Designing a minibinder for an Fe-S cluster protector protein

How does a small helical protein grip a proline-rich loop and the greasy, arginine-flanked surface beside it? Proline has no backbone NH to donate, and burying charged groups costs them their water. This is the problem posed by a site on the Fe-S cluster protector protein from Nitrospirota.

The target sequence is: MAIVHCTRCGADAEGLEQPPFPSGFGKEVQDSVCKTCWTAWEDMRVKVINEYRLNLGTPEHRTMLVNITRDFLGLKKPE

The starting binder, 81 residues long, is: HLKEIRDFLDELTFILYANGGKGFKKLARKIIKEFIKSKKNPKKTLKIMLRELKKDRKEFPFYAKMLKAIEKEVEKLIKEQ

Folding the sequences together gives this model.
């Protein structure tokens, strides 16, 4: 069980046991974000998608979700 | 060319995870078709994508079911090219 310096809350806290999804971005999250903050994002993600009626078949909405996710987690946006 | 495909797969897996299980197959197919639409050789792009997904399935065994589902959609699209 690894300790991460969480980019969202700033605490040195327990990180994720595995990437939350199978990609480089998933590994970035595992390396950067504590378990508590990731769980908070998972709850917020459902609200964001439902409340804003995001259609992830739309490129603009996919970009929006990625940006919202990175902002929430304290991760630097892709340039 | 490979970096572009890797970047696409990174986003695709996040998007499919974030969307959840509802409409996974339909969404995956739509996004992949969109990506290959602008490619000079869509069939080659899909074959490279399939190869990379199989490598990912070995690297992320916890997600093998999800990755196999994506592989199936890629295989279908290869046959349609």
């Amino acid at each position: 069980m690894a300790i991460v310096h969480c980019t969202r809350c700033g605490a040195d806290a327990e990180g994720l046991e595995q990437p939350p999804f199978p990609s480089g971005f998933g590994k970035e999250v595992q390396d950067s974000v504590c378990k508590t903050c990731w769980t908070a994002w998972e709850d917020m993600r459902v609200k964001v998608i439902n409340e804003y009626r995001l259609n992830l078949g739309t490129p603009e909405h996919r970009t929006m979700l990625v940006n919202i996710t990175r902002d929430f987690l304290g991760l630097k946006k892709p340039e | 060319h490979l970096k572009e495909i890797r970047d696409f797969l990174d986003e695709l897996t996040f998007i499919l995870y974030a969307n959840g299980g509802k409409g996974f197959k339909k969404l995956a197919r739509k996004i992949i078709k969109e990506f290959i639409k602008s490619k000079k050789n869509p069939k080659k792009t899909l074959k490279i994508m399939l190869r990379e997904l199989k490598k990912d399935r070995k690297e992320f065994p916890f997600y093998a079911k999800m990755l196999k589902a994506i592989e199936k959609e890629v295989e279908k699209l290869i046959k349609e090219q």

All structures and binding changes here are predictions of a computational model, not laboratory observations. Each trial mutates the best binder so far, called the baseline, and is compared with it.

Trial 1 combines T13N, Y17S and F62N, and is expected to enhance affinity. On the binder's first helix, Asn13 hydrogen bonds to the backbone of target Pro22, whereas threonine bonds to Ser23. Ser17 gives up tyrosine's packing on target Phe21 and Trp38 and its bond to Glu42. In a binder loop, Asn62 turns a glancing contact with target Gln18 into a hydrogen bond. Better polar pairing may outweigh the lost packing, and all three mutations enter the baseline.

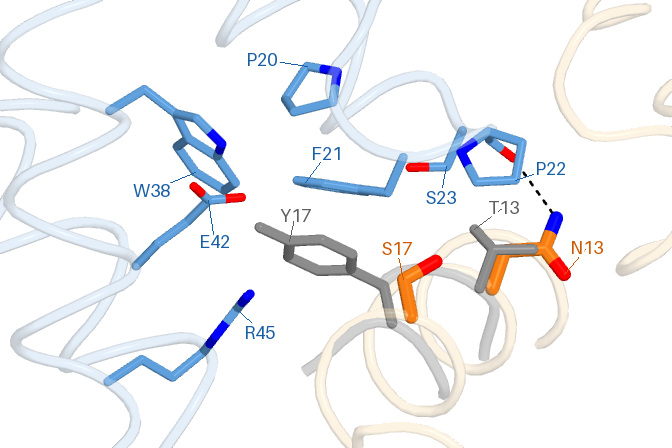
Y17S and T13N near target Phe21, Pro22 and Ser23, with old side chains gray, new ones orange and target residues blue. The close-ups each come from a single predicted structure, whose polar contacts are dashed; the discussion ignores those that don't recur across predictions.

Trial 2, Y63H with L67F, is inferior by the score. The binder's loop residue Tyr63 hydrogen bonds to the backbone of target Pro19, Pro20 and Phe21, while the shorter histidine only rests on Pro22. Position 67, on the fourth helix, touches that proline either way, so the missing bonds are the likelier cause.

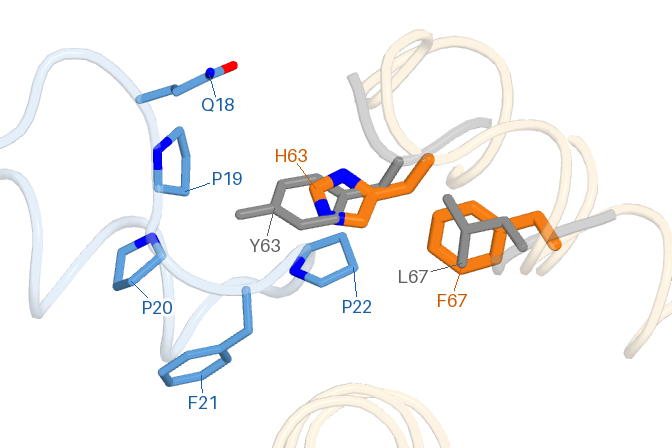
Y63H and L67F beside the target loop from Gln18 to Pro22.

Trial 3 makes D10Q and E34M, which are expected to reduce affinity greatly. On the first helix, Gln10 keeps aspartate's contact with target Ser23 and adds Phe25 and a backbone bond to Gly24. On the second, Met34 gains target Gly57 but loses glutamate's salt bridge to Arg62. The contacts do not settle which mutation does the damage.

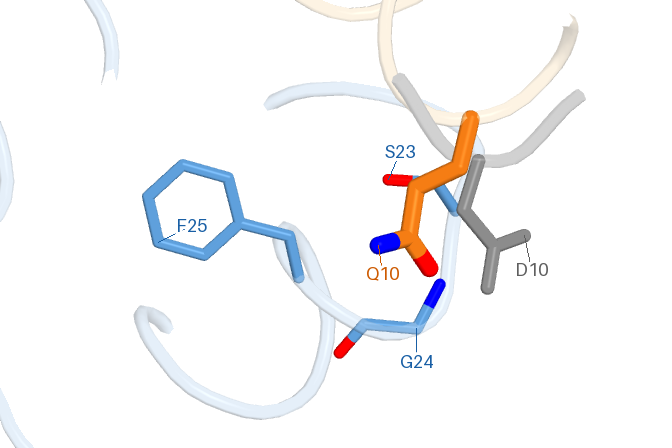
D10Q with target Ser23, Gly24 and Phe25.

In trial 4, N62K and V74I leave predicted affinity about the same. Lys62 still lies against target Gln18 without asparagine's hydrogen bond, and position 74 on the fourth helix stays out of the interface. That bond may therefore be worth little by itself. The baseline is unchanged.

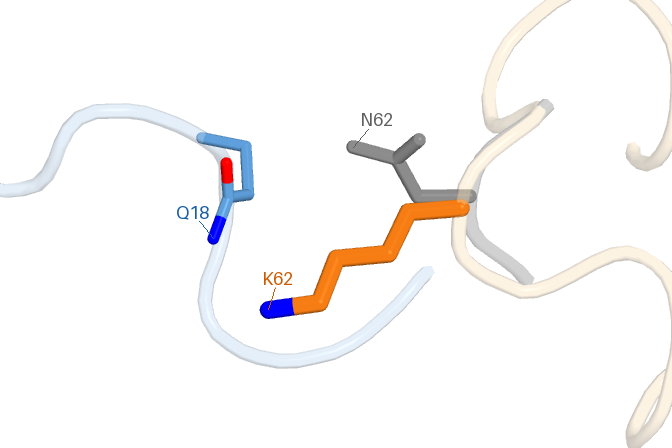
N62K next to target Gln18.

Trial 5 introduces D10N, S17D and F60P, and is far inferior by the score. Asn10 adds hydrogen bonds to target Ser23 and Gly24, and Asp17 pairs with target Arg45. But the binder's loop residue Phe60 covers target Pro19, Pro22, Ser23 and Lys27, whereas proline reaches only Gln18. Binder Asn13 and Glu59 also lose their polar links, suggesting that the grip on this loop is disturbed.

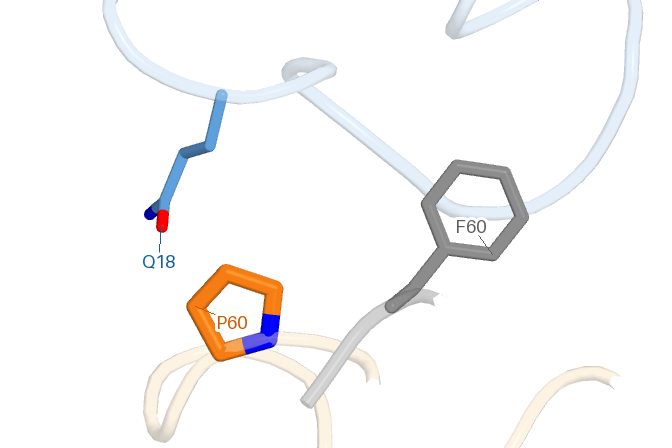
F60P near target Gln18, with the old binder laid onto the new pose.

With L27H and E34L, both on the second helix, trial 6 is expected to reduce affinity sharply. His27 loses leucine's hydrophobic contact with target Leu56. Leu34 trades target Pro59 and the Arg62 salt bridge for Gly57, which binder Lys30 no longer touches. The helix may sit less snugly, though neither mutation is tested alone.

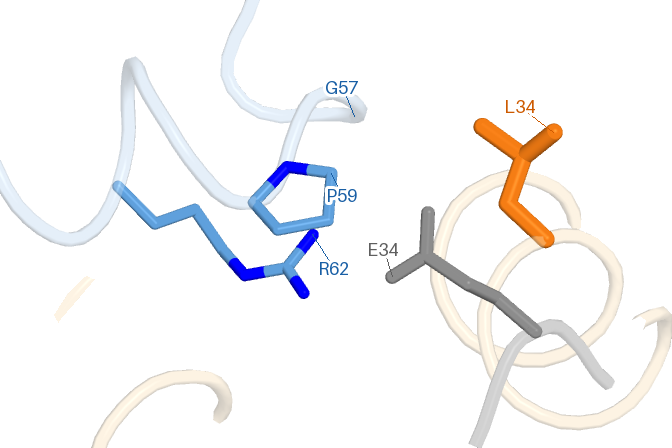
E34L with target Gly57, Pro59 and Arg62.

Trial 7 brings N19T, F60H and Y63H, and the result is inferior by the score. Position 19 only grazes target Leu56, before and after. His60 lets go of target Ser23 and Lys27, and binder Glu59 loses its salt bridge to that lysine. His63 again packs without tyrosine's backbone bonds. Histidine seems too small to replace either larger ring.

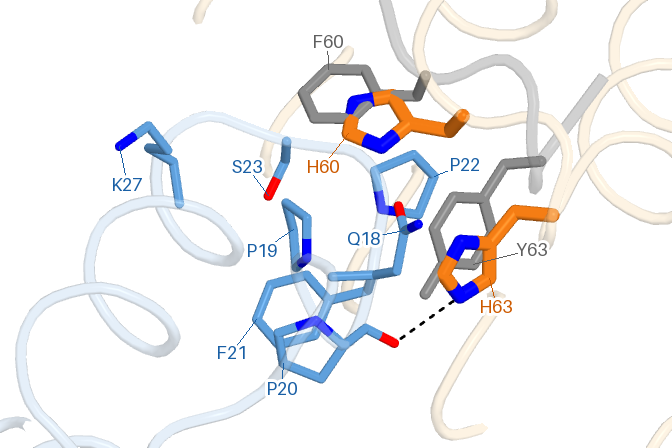
Y63H and F60H along target Gln18 to Ser23 and Lys27.

Trial 8 tests I15N, N19E, E34D and L67Y, together expected to reduce affinity. On the first helix, Asn15 loses isoleucine's contact with target Leu56, plausibly because an amide is a poor partner for leucine. Target Arg62 loses its salt bridges to binder positions 11 and 34, while positions 19 and 67 keep their contacts. The cost cannot be assigned to one mutation.

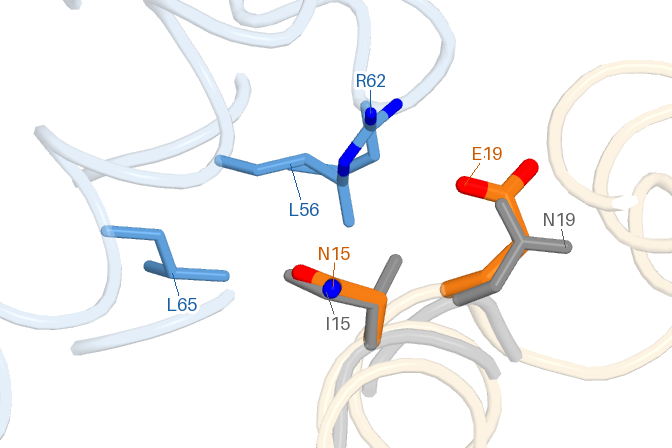
I15N and N19E near target Leu56, Arg62 and Leu65.

Trial 9, with E59Y, Y63A and L67K, is far inferior by the score. The binder cannot be placed reliably, so its new contacts are unknown. The mutations remove the third helix's acidic partner for target Lys27, delete the tyrosine that bonds to the target loop, and put a charge where leucine meets target Pro22. Any of these could hurt.

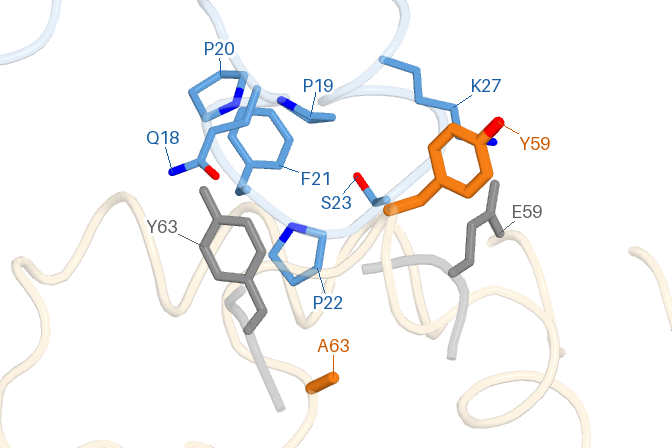
E59Y and Y63A near target Gln18 to Ser23 and Lys27, with the variant laid onto the earlier design's pose.

Trial 10 pairs G23N with T45I and is superior by the score. Neither position, in a binder loop and the third helix respectively, has a lasting target contact before or after. The contacts do not explain the gain, although an effect on the binder's own fold is possible. Both mutations join the baseline.

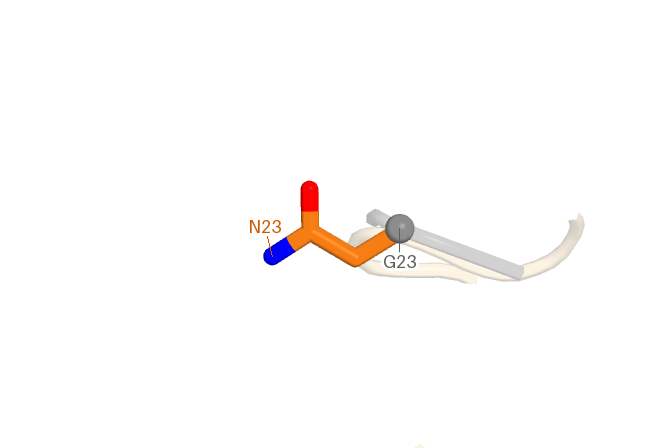
G23N in a binder loop, with no target residue close enough to draw.

In trial 11, D10T, E34Y, E59Q and Y63W are expected to reduce affinity severely. No dependable bound arrangement emerges. The binder loses its aspartate against target Ser23 and acids that pair with target Arg62 and Lys27. Tryptophan also lacks tyrosine's hydroxyl, so it may be unable to bond to the target backbone in the same way.

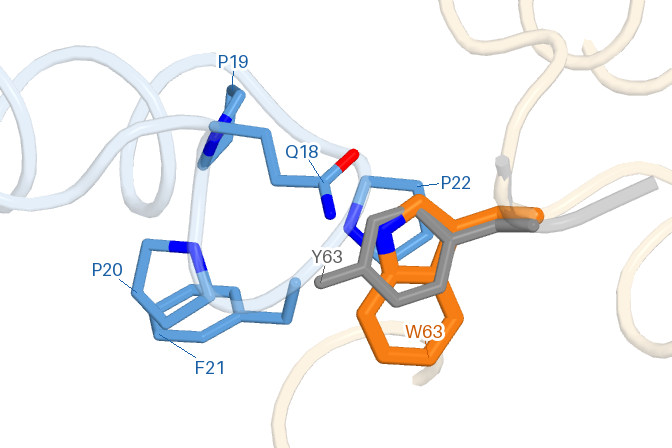
Y63W beside target Gln18 to Pro22.

Trial 12 makes G21S, E34D, K47E and I70L, and is expected to enhance affinity. Binder positions 21, 47 and 70, in a loop and the third and fourth helices, make no persistent target contact. The shorter Asp34 gives up target Pro59 and the Arg62 salt bridge and merely brushes Gly57. The contacts do not account for the gain, but that bridge appears dispensable, which weakens it as an explanation for earlier losses. All four mutations are carried forward.

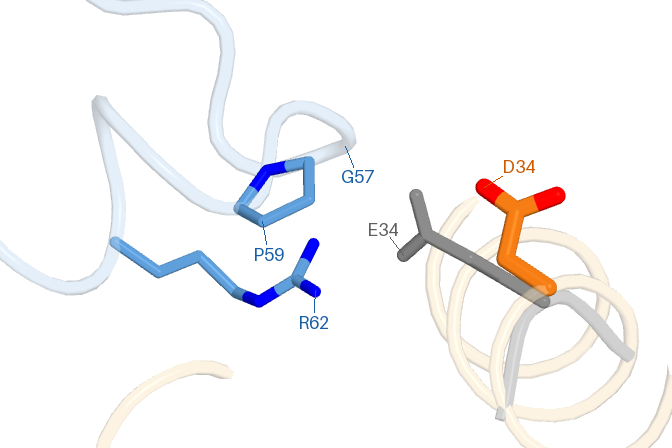
E34D with target Gly57, Pro59 and Arg62.

Trial 13 combines D10V, I31L, K33E and E47K, and is far inferior by the score. Val10 still touches target Ser23, Leu31 on the second helix still touches target Arg62, and binder positions 33 and 47 remain outside the interface. The contacts leave this drop unexplained.

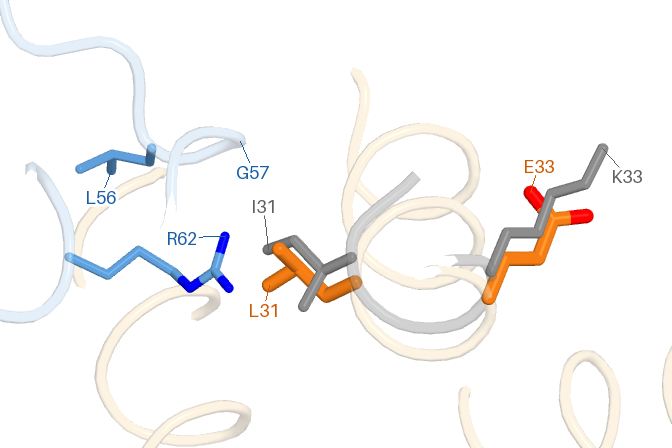
I31L and K33E near target Leu56, Gly57 and Arg62.

The mutations in trial 14 are F14L, S17A, L27S and I31L, and they are expected to reduce affinity greatly. From the first helix, Phe14 nestles among target Phe21, Phe25, Leu65, Val66 and Thr69, but leucine reaches only Phe21. Ser27 loses target Leu56, Leu31 shifts to it from Arg62, and Ala17 stays peripheral. An underfilled hydrophobic pocket probably contributes.

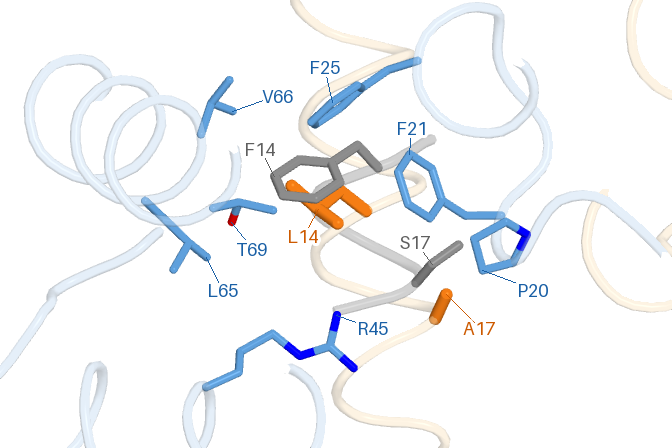
F14L and S17A with target Phe21, Phe25, Leu65, Val66 and Thr69.

Trial 15 applies N13F, I31E and E59D, and proves far inferior by the score. Phe13 still packs against target Pro22, but its side chain cannot bond to the backbone. Asp59 appears too short to reach target Lys27. Glu31 replaces packing on target Arg62 with a salt bridge, while binder Leu27, Lys30 and Leu67 lose their contacts. The new charge pair evidently does not compensate.

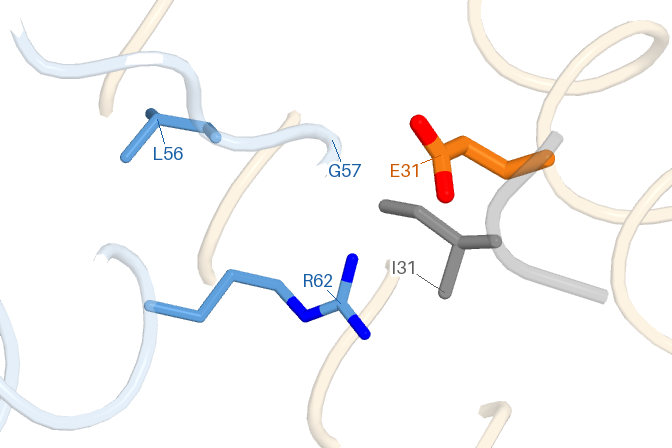
I31E with target Leu56, Gly57 and Arg62.

In trial 16, F14Y, A18M and E59A are expected to reduce affinity. Tyr14 gains hydrogen bonds to target Trp41, Arg45 and Thr69 but leaves Leu65. Nearby Met18 picks up that leucine and keeps alanine's contact with target Arg45. Ala59 loses the salt bridge to target Lys27. That loss, or the cost of burying a hydroxyl, may outweigh the added bonds.

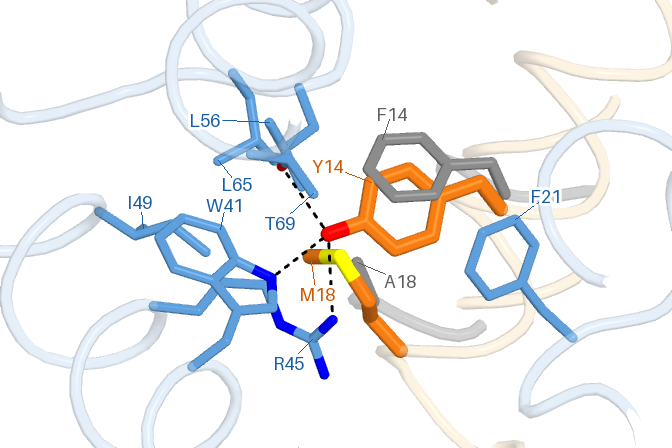
F14Y and A18M among target Phe21, Trp41, Arg45, Leu65 and Thr69.

Trial 17 restores starting residues with S17Y, N23G and N62F, and is inferior by the score. Tyr17 packs against target Phe21, Trp38 and Trp41 and bonds to Glu42, Phe62 loses the bond to target Gln18, and Gly23 stays clear of the target. This agrees with trials 1 and 10 without showing which reversal matters.

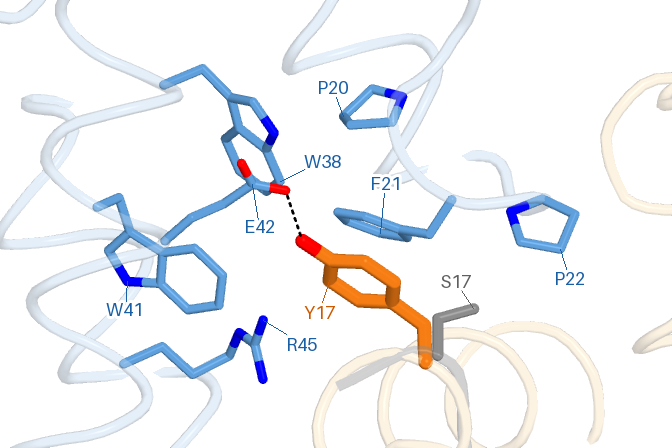
S17Y with target Phe21, Trp38, Trp41 and Glu42.

Trial 18 makes S17L, N19S, M66A and L67S, which are expected to reduce affinity sharply. Leu17 gains packing on target Phe21 and Trp38, and Ser19 remains marginal. On the fourth helix, Ala66 and Ser67 both lose target Pro22, while binder Asn13 and Tyr63 lose backbone bonds to target Pro22 and Phe21 respectively. The larger hydrophobic side chains may hold this loop in place for bonding.

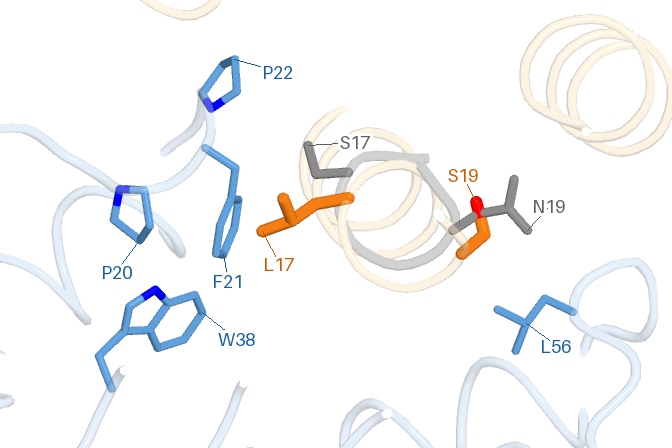
S17L and N19S near target Phe21, Trp38 and Leu56.

The best design is the baseline from trial 12, far superior to the start by the score and with a confidently predicted interface. It carries T13N, Y17S, G21S, G23N, E34D, T45I, K47E, F62N and I70L.

Its sequence is: HLKEIRDFLDELNFILSANGSKNFKKLARKIIKDFIKSKKNPKKILEIMLRELKKDRKEFPNYAKMLKALEKEVEKLIKEQ

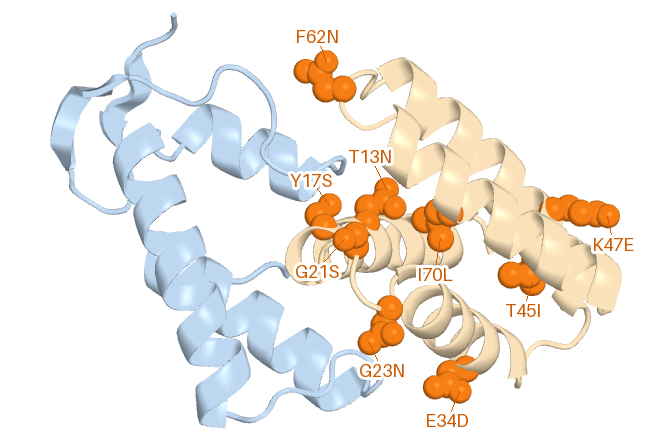
The final complex, with the target pale blue, the binder pale orange and side chains that differ from the start as orange spheres.

The predictions favor a binder that surrounds the target's proline-rich loop with nonpolar surface while hydrogen bonding to its backbone. Binder Phe60, Met66 and Leu67 supply packing around target Pro22, and binder Tyr63 and Asn13 both pack and bond. Next to the loop, the predictions favor phenylalanine at binder position 14 to fill the hydrophobic pocket, with aliphatic residues at 15, 27 and 31 against target Leu56 and Arg62. Glutamates at binder positions 11 and 59 reach target Arg62 and Lys27. Binder Asp10 is worth keeping, since every variant replacing it fares far worse, though always alongside other mutations.

The changes to avoid, on these predictions, are shrinking the aromatic residues at binder positions 14, 60 and 63, making the hydrophobic contacts polar, and shortening or neutralizing Glu59. Neither a bulky residue at binder position 17 nor a salt bridge from position 34 appears necessary, and extra contacts do not seem to repay a weakened hold on the loop and pocket.